Q: The target is a plasmid stabilization protein from Bacteroidota, possibly just one domain of it.

Target sequence: MKIKPFSTELSDEAEADFDKSYEFYYQDSPKVADTLFIRINLSFENIKQNPKSFPVAHKDVRKYVVKKFPFVIYYRIVDAVIQVAAIFHTSRNSEIWDERI

Starting minibinder sequence: MKFKVRVRTVIGKDGSEFKRIVIVEEESETLFIARVLVKGKGHDVEENRERLRRLRAQFYAGADLEELAREIMEVLSAPDDEEVTITVRRLAV

Folding the sequences together gives this model.
Amino acid sequence: MKIKPFSTELSDEAEADFDKSYEFYYQDSPKVADTLFIRINLSFENIKQNPKSFPVAHKDVRKYVVKKFPFVIYYRIVDAVIQVAAIFHTSRNSEIWDERI
Amino acid sequence: MKFKVRVRTVIGKDGSEFKRIVIVEEESETLFIARVLVKGKGHDVEENRERLRRLRAQFYAGADLEELAREIMEVLSAPDDEEVTITVRRLAV
Repeated sequence: MKIKPFSTELSDEAEADFDKSYEFYYQDSPKVADTLFIRINLSFENIKQNPKSFPVAHKDVRKYVVKKFPFVIYYRIVDAVIQVAAIFHTSRNSEIWDERI
Repeated sequence: MKFKVRVRTVIGKDGSEFKRIVIVEEESETLFIARVLVKGKGHDVEENRERLRRLRAQFYAGADLEELAREIMEVLSAPDDEEVTITVRRLAV
């Protein structure tokens, strides 16, 4: 019997955050933008492999710092689902708590 | 290998048109999210196909990545948010 892996779901807002993070670099360097999105996708897999190993930021929301880029993935765990709530540039950290969490 | 894929049209600040692609492989639940330029400055269909192939190699080892890339390029024409199932063959390990 195989143990089901965690699934990952992004809210509509988190998908829009992905778009904004990519566009943040794209106009100046599509290569850097592509590197960022590879790092974001690797971050999703890293979270999936060890979802409870990353620090709690607020209530039931945890944060994962994207390697080599100033972005943070905010997520919560509901049953076997990793719900990604936000992907924010570190300069925006103070704004997240009003609407998403 | 089976993949659930959906796309959504996204308009950039300069008016360029992108497709945001979300892919999940059914057995592993491995998610891959990307953007592909489909209209506007710098658009190149063959470059998009090759870029998609190269980027997915890190996440979907064992899949026929060329077949997957071809199938995904066709999904770019699907209605926004419609889930499409793609099946590609597994390559020998």

A: All structures and outcomes here are computed predictions about the interface, not measurements.

Q: For binding to the target, is the R8K/E29Q candidate a predicted upgrade or downgrade?

A: Neither; a sideways move, so the starting design remains the current lead. On the binder's first strand, Arg8 only grazes target Asp12, and lysine finds no steady partner. On the third strand, Gln29 rests against target Pro5 and Ser7 as glutamate does, suggesting that this contact needs no negative charge.

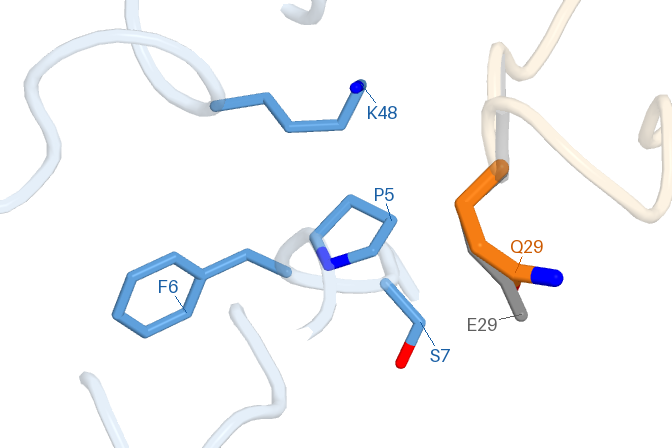
E29Q beside target Pro5, Phe6, Ser7 and Lys48, with the old side chain gray, the new one orange and target residues blue. Each close-up shows one of several predicted models, with close polar atoms joined by dashes; the description keeps to bonds found in a majority of the models.

Q: Say whether T30Y/I33L raises predicted binding.

A: It doesn't; it lowers it sharply. Both positions are on the binder's third strand. In the current lead, Thr30 skims target Glu45 and Lys48, while Ile33 nestles against target Phe18 and Phe44 and makes a backbone hydrogen bond to Asn41. The candidate cannot be placed reliably, so its contacts are unknown. Tyrosine's bulk or leucine's different branching could be responsible.

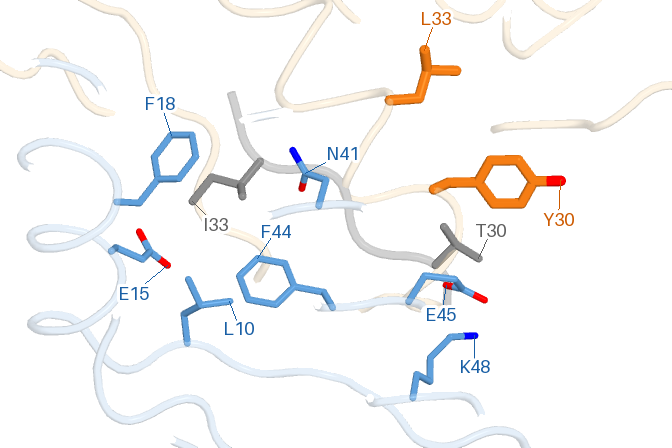
T30Y/I33L laid onto the earlier pose, near target Phe18, Asn41, Phe44, Glu45 and Lys48.

Q: Assuming G12S/A34I were built, would it be expected to beat the current lead?

A: Probably not; they'd be even, and the lead stays. Binder position 12, on the first strand, hardly reaches target Glu23 as either glycine or serine. On the third strand, Ile34 meets target Phe37 just as alanine does, so the larger side chain finds no new partner. Binder Lys13 also loses its backbone hydrogen bond to target Glu23.

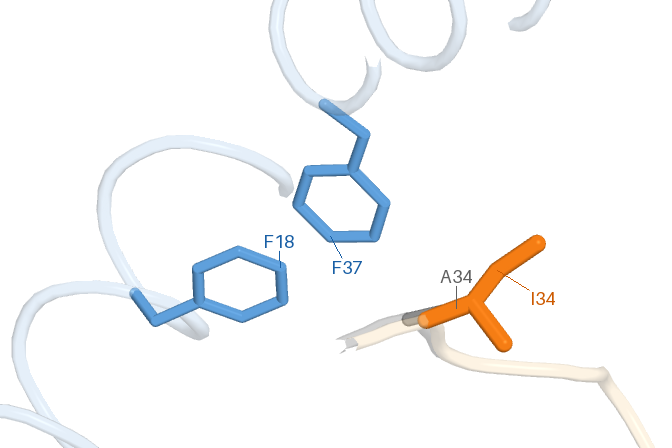
A34I beside target Phe18 and Phe37.

Q: Compare V22I/L55Y with the current lead: which is modelled to bind more tightly?

A: The candidate, which becomes the current lead. On the binder's second strand, Ile22 settles against target Glu15, which the shorter valine only brushes. In the first helix, Leu55 contacts target Ile38; tyrosine keeps that, adds Asp34 and Phe37, and hydrogen-bonds to Asp34. An aromatic ring with a polar tip plausibly suits this greasy patch with its acidic edge, though either substitution may supply the gain.

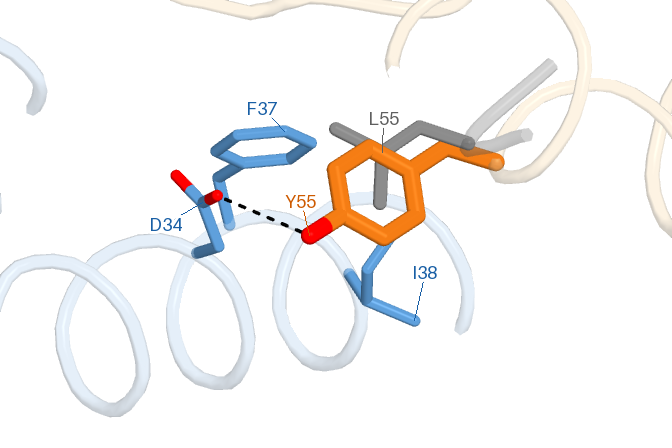
L55Y beside target Asp34, Phe37 and Ile38.

Q: Is the predicted effect of R6H/F18Q on affinity positive, negative, or null?

A: Strongly negative. In the current lead, binder Arg6 on the first strand forms a salt bridge with target Glu15, and binder Phe18 on the second lies against target Tyr26. Histidine is shorter and mostly neutral, and glutamine has no ring, so both interactions may suffer. The candidate yields no dependable complex in which to check.

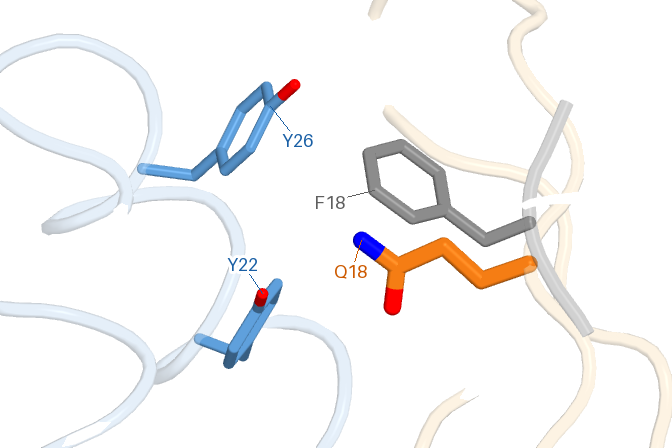
F18Q laid onto the earlier pose, near target Tyr22 and Tyr26.

Q: In the predictions, does R20A/R35W weaken or strengthen the association?

A: It weakens it greatly. Binder Arg20, on the second strand, forms salt bridges with target Glu15 and Asp19. Binder Arg35, on the third, also pairs with Asp19, hydrogen-bonds to its backbone and lies along target Phe18 and Tyr22. The candidate's placement is uncertain, but neither alanine nor tryptophan can supply the positive charge that this acidic helix seems to favor.

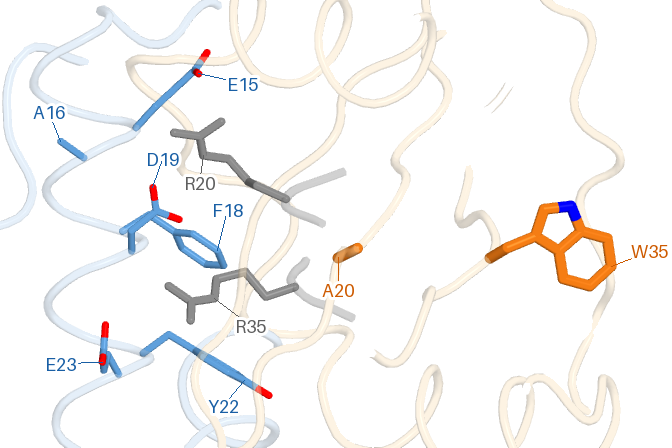
R20A/R35W laid onto the earlier pose, near target Glu15, Phe18, Asp19, Tyr22 and Glu23.

Q: Is G12A/H43R a predicted upgrade or downgrade?

A: An upgrade, and it becomes the current lead. Binder Ala12 only grazes target Glu23, as glycine does, and position 43 in the first helix has no steady target partner before or after. Elsewhere, binder Leu52 gains contact with target Phe37, while binder Phe32 loses Ile38 and Asn41. These contacts don't explain the improvement.

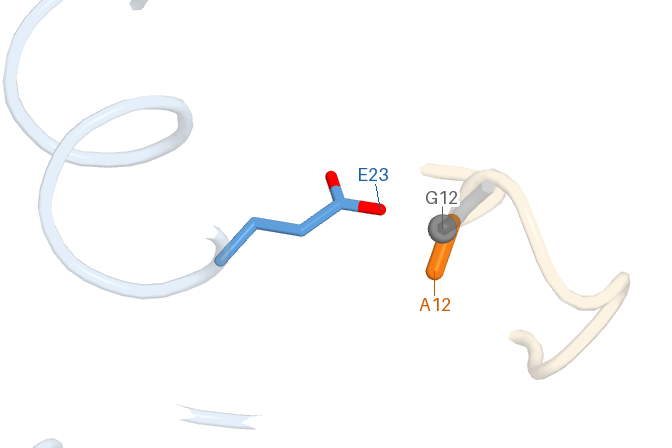
G12A beside target Glu23.

Q: Say whether T30I/A57V raises predicted binding.

A: It doesn't; it lowers it. In the current lead, binder Thr30 touches target Glu45 and hydrogen-bonds to it. Isoleucine keeps the touch but has no hydroxyl for the bond, a plausible cost. Position 57 in the binder's first helix makes no lasting target contact either way, although valine, a poorer helix former than alanine, could contribute indirectly.

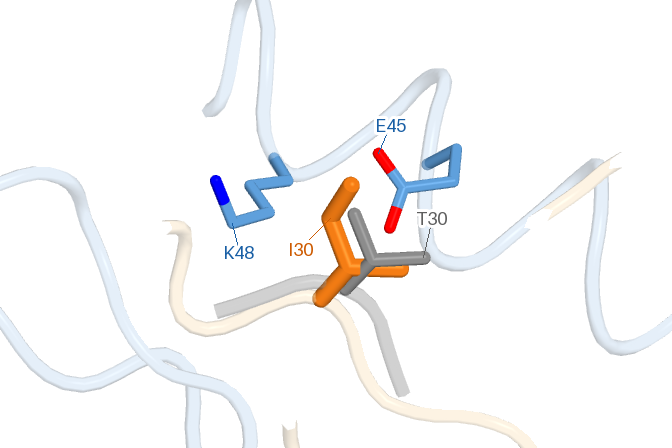
T30I beside target Glu45 and Lys48.

Q: If N48D/L52V were built, would it be expected to beat the current lead?

A: Probably not; it would fall far short. Both positions are in the binder's first helix, where Asn48 skims target Tyr22 and Leu52 rests on target Phe37. No trustworthy arrangement emerges for the candidate. Valine may be too short or may unsettle the helix, and aspartate brings negative charge toward an already acidic face.

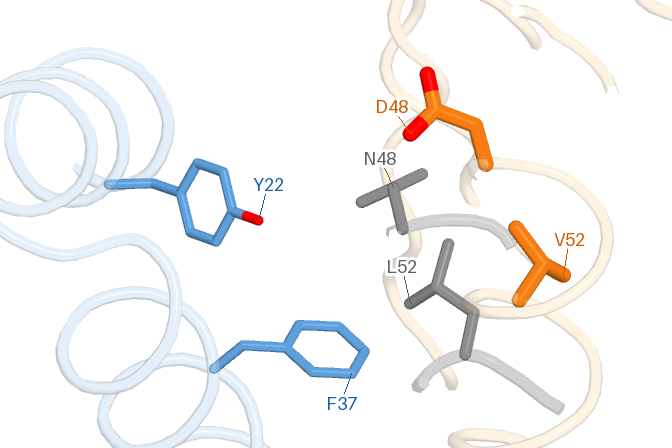
N48D/L52V with target Tyr22 and Phe37.

Q: Between T30R/Y55E and the current lead, which is modelled to bind more tightly?

A: The current lead, by a wide margin. Binder Arg30 trades threonine's hydrogen bond to target Glu45 for a salt bridge. Binder Glu55 keeps target Ile38 but gives up tyrosine's contacts with Asp34 and Phe37. Losing the ring and placing an acid near Asp34 probably outweighs the new ion pair, though arginine's own effect is not isolated.

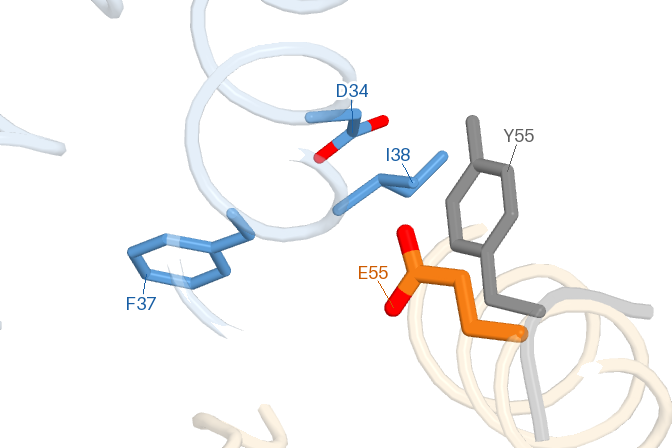
Y55E beside target Asp34, Phe37 and Ile38.

Q: Is the expected effect of V10A/R51H on affinity positive, negative, or null?

A: Markedly negative. On the binder's first strand, Val10 leans on target Asp19, which alanine scarcely reaches. In the first helix, His51 touches target Asp34 and Phe37 but lacks arginine's salt bridge to Asp34. Binder Phe18 also loses target Tyr26, and binder Arg35 its hydrogen bond to the Asp19 backbone, suggesting a wider loosening.

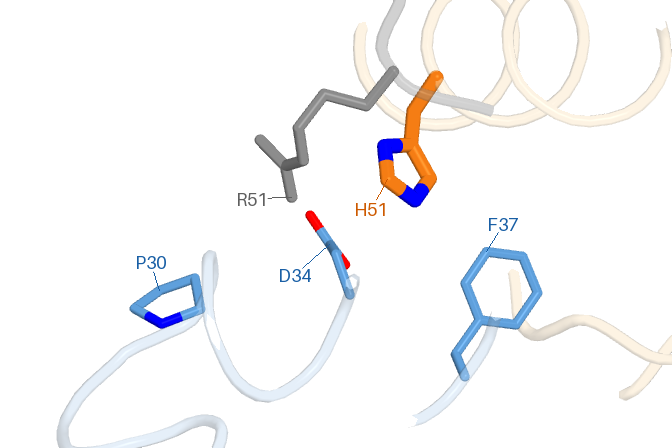
R51H beside target Pro30, Asp34 and Phe37.

Q: Is E29R/L31R predicted to weaken or strengthen the association?

A: To weaken it severely. Binder Leu31, on the third strand, sits against target Thr8, Leu10 and Phe44. Arginine keeps Thr8 and hydrogen-bonds to its backbone, but abandons the two hydrophobic partners, which likely suit a charged group poorly. Binder Arg29 gains a backbone hydrogen bond to target Lys48, yet loses Phe6 and approaches the like-charged Lys4.

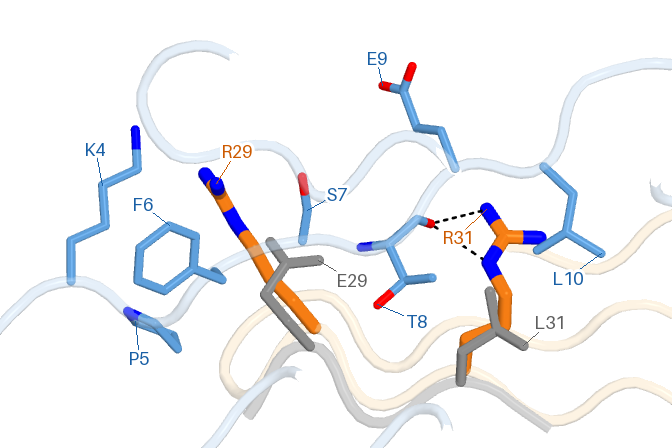
E29R/L31R beside target Lys4, Pro5, Phe6, Ser7, Thr8 and Leu10.

Q: For predicted binding, is D14K/I33R an upgrade or a downgrade?

A: A large downgrade. Asp14, in a binder loop, only brushes target Gln27, whereas binder Ile33 fits against target Phe18 and Phe44. The candidate has no reliable docking position. Forcing a long, charged arginine against those rings is the likelier cause, though the loop's charge reversal cannot be excluded.

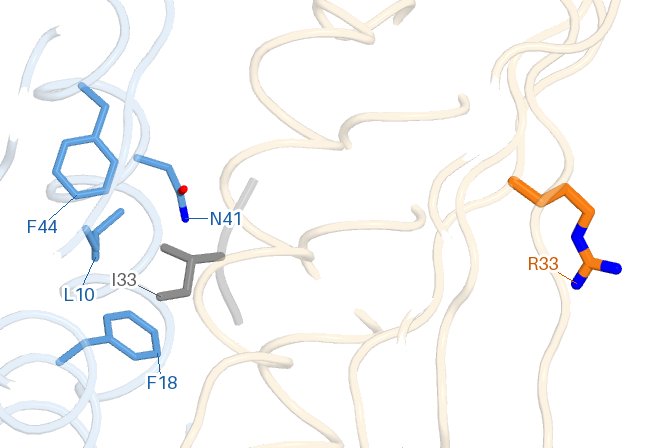
I33R laid onto the earlier pose, near target Leu10, Phe18, Asn41 and Phe44.

Q: Say whether A12S/E29Q raises modelled binding.

A: It doesn't; binding is flat, and the current lead stands. Binder Ser12 is as marginal to target Glu23 as alanine is. Binder Gln29 retains target Pro5 and Ser7 while letting go of Phe6. Both positions seem to accept these modest changes.

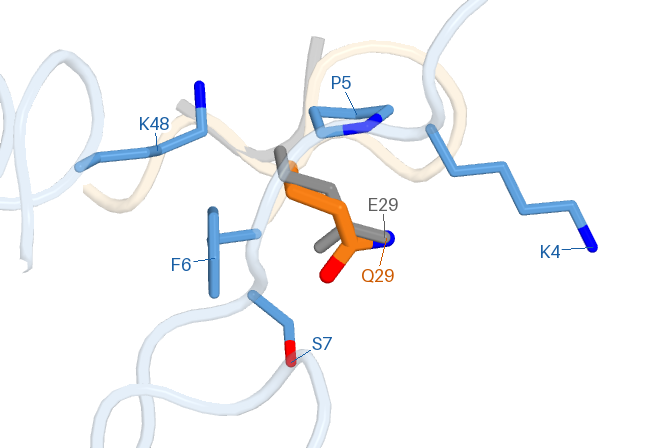
E29Q beside target Lys4, Pro5, Phe6, Ser7 and Lys48.

Q: Assuming E26Q/I33L were built, would it be expected to outdo the current lead?

A: Probably not; it would fall well short, with no credible bound arrangement. Glu26, in a binder loop, has no steady target partner, so suspicion falls on position 33. Both candidates carrying Leu33 fare badly, which suggests that target Phe18 and Phe44 favor isoleucine's shape, or that the binder strand benefits from its branching near the backbone. The substitution never appears alone, however.

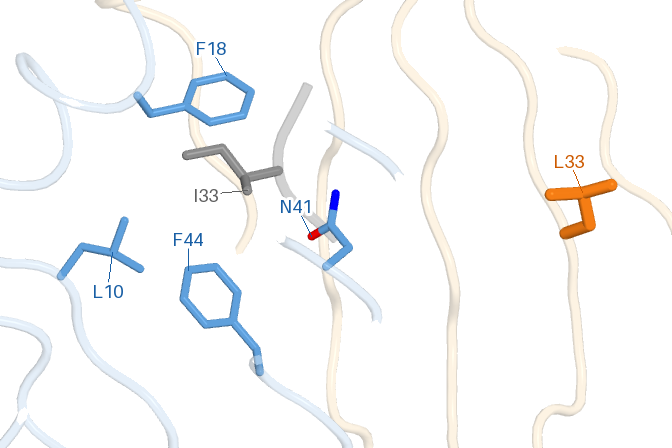
I33L laid onto the earlier pose, near target Leu10, Phe18, Asn41 and Phe44.

Q: Compare E29K/L52Q with the current lead: which binds more tightly in the predictions?

A: Neither; they look equivalent, so the lead is kept. Binder Lys29 preserves the contacts with target Pro5, Phe6 and Ser7, and Gln52 still reaches target Phe37. Position 29 apparently tolerates positive charge, which points toward Arg31 in the E29R/L31R loss. At position 52, reach may matter more than hydrophobicity.

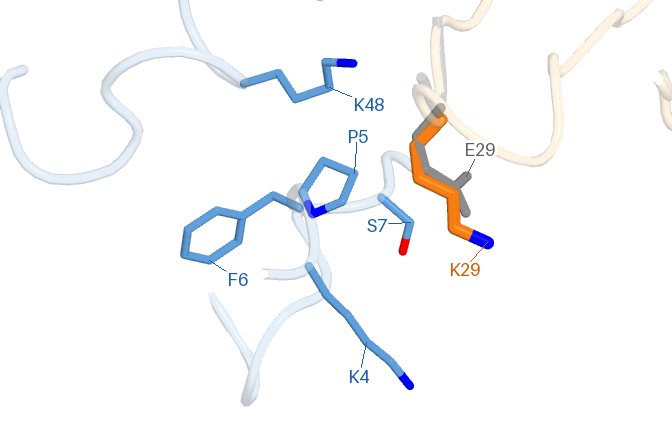
E29K beside target Lys4, Pro5, Phe6, Ser7 and Lys48.

Q: Is the computed effect of I22G/E29Q on affinity positive, negative, or null?

A: Heavily negative. Binder Gly22 loses isoleucine's contact with target Glu15, while Gln29 again keeps Pro5 and Ser7. Binder Leu31 also slips off target Leu10, and binder Phe32 and Ala34 off Phe37. Since E29Q appears in two neutral candidates, glycine is the probable cause, perhaps by removing a side chain and loosening the sheet.

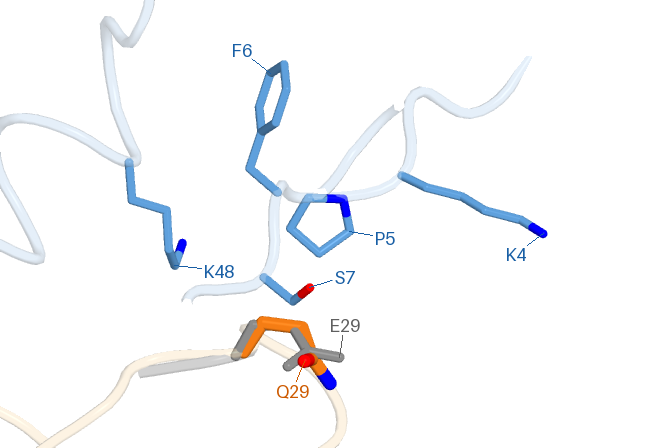
E29Q beside target Lys4, Pro5, Phe6, Ser7 and Lys48.

Q: Which design is best overall?

A: The one carrying G12A/V22I/H43R/L55Y, predicted to bind far better than the start, with a confidently modelled interface.

Its sequence: MKFKVRVRTVIAKDGSEFKRIIIVEEESETLFIARVLVKGKGRDVEENRERLRRYRAQFYAGADLEELAREIMEVLSAPDDEEVTITVRRLAV

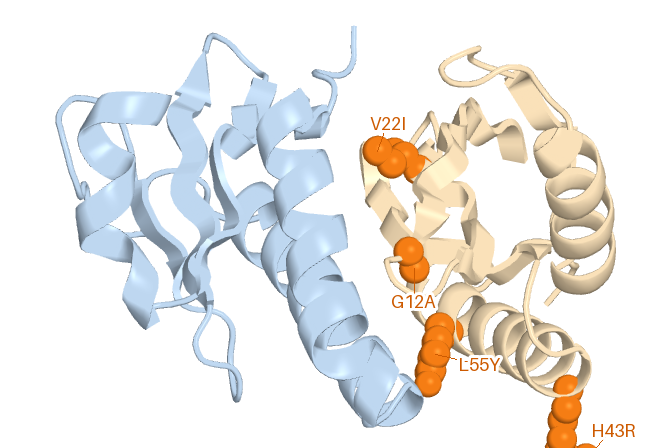
The whole final complex, with the target pale blue, the binder pale orange and side chains that differ from the start as orange spheres.

Q: What does this target want from a binder?

A: The predictions favor hydrophobic side chains on the binder's third strand: Leu31 against target Leu10 and Phe44, and Ile33 against target Phe18 and Phe44. They also favor aromatic rings, with binder Tyr55 across target Asp34, Phe37 and Ile38, and binder Phe18 against target Tyr22 and Tyr26.

The target's acidic residues appear to want positive partners: binder Arg6 and Arg20 for Glu15, Arg20 and Arg35 for Asp19, and Arg51 for Asp34. In support, binder Val10 and Ile22 rest on target Asp19 and Glu15, and binder Thr30 hydrogen-bonds to target Glu45. Binder positions 8, 12, 29 and 34 look more forgiving.

The predictions disfavor removing those arginines, placing charge at binder positions 31, 33 or 55, shrinking 10 or 22, and even swapping Ile33 for leucine. Because every substitution comes paired with another, each preference is an inference.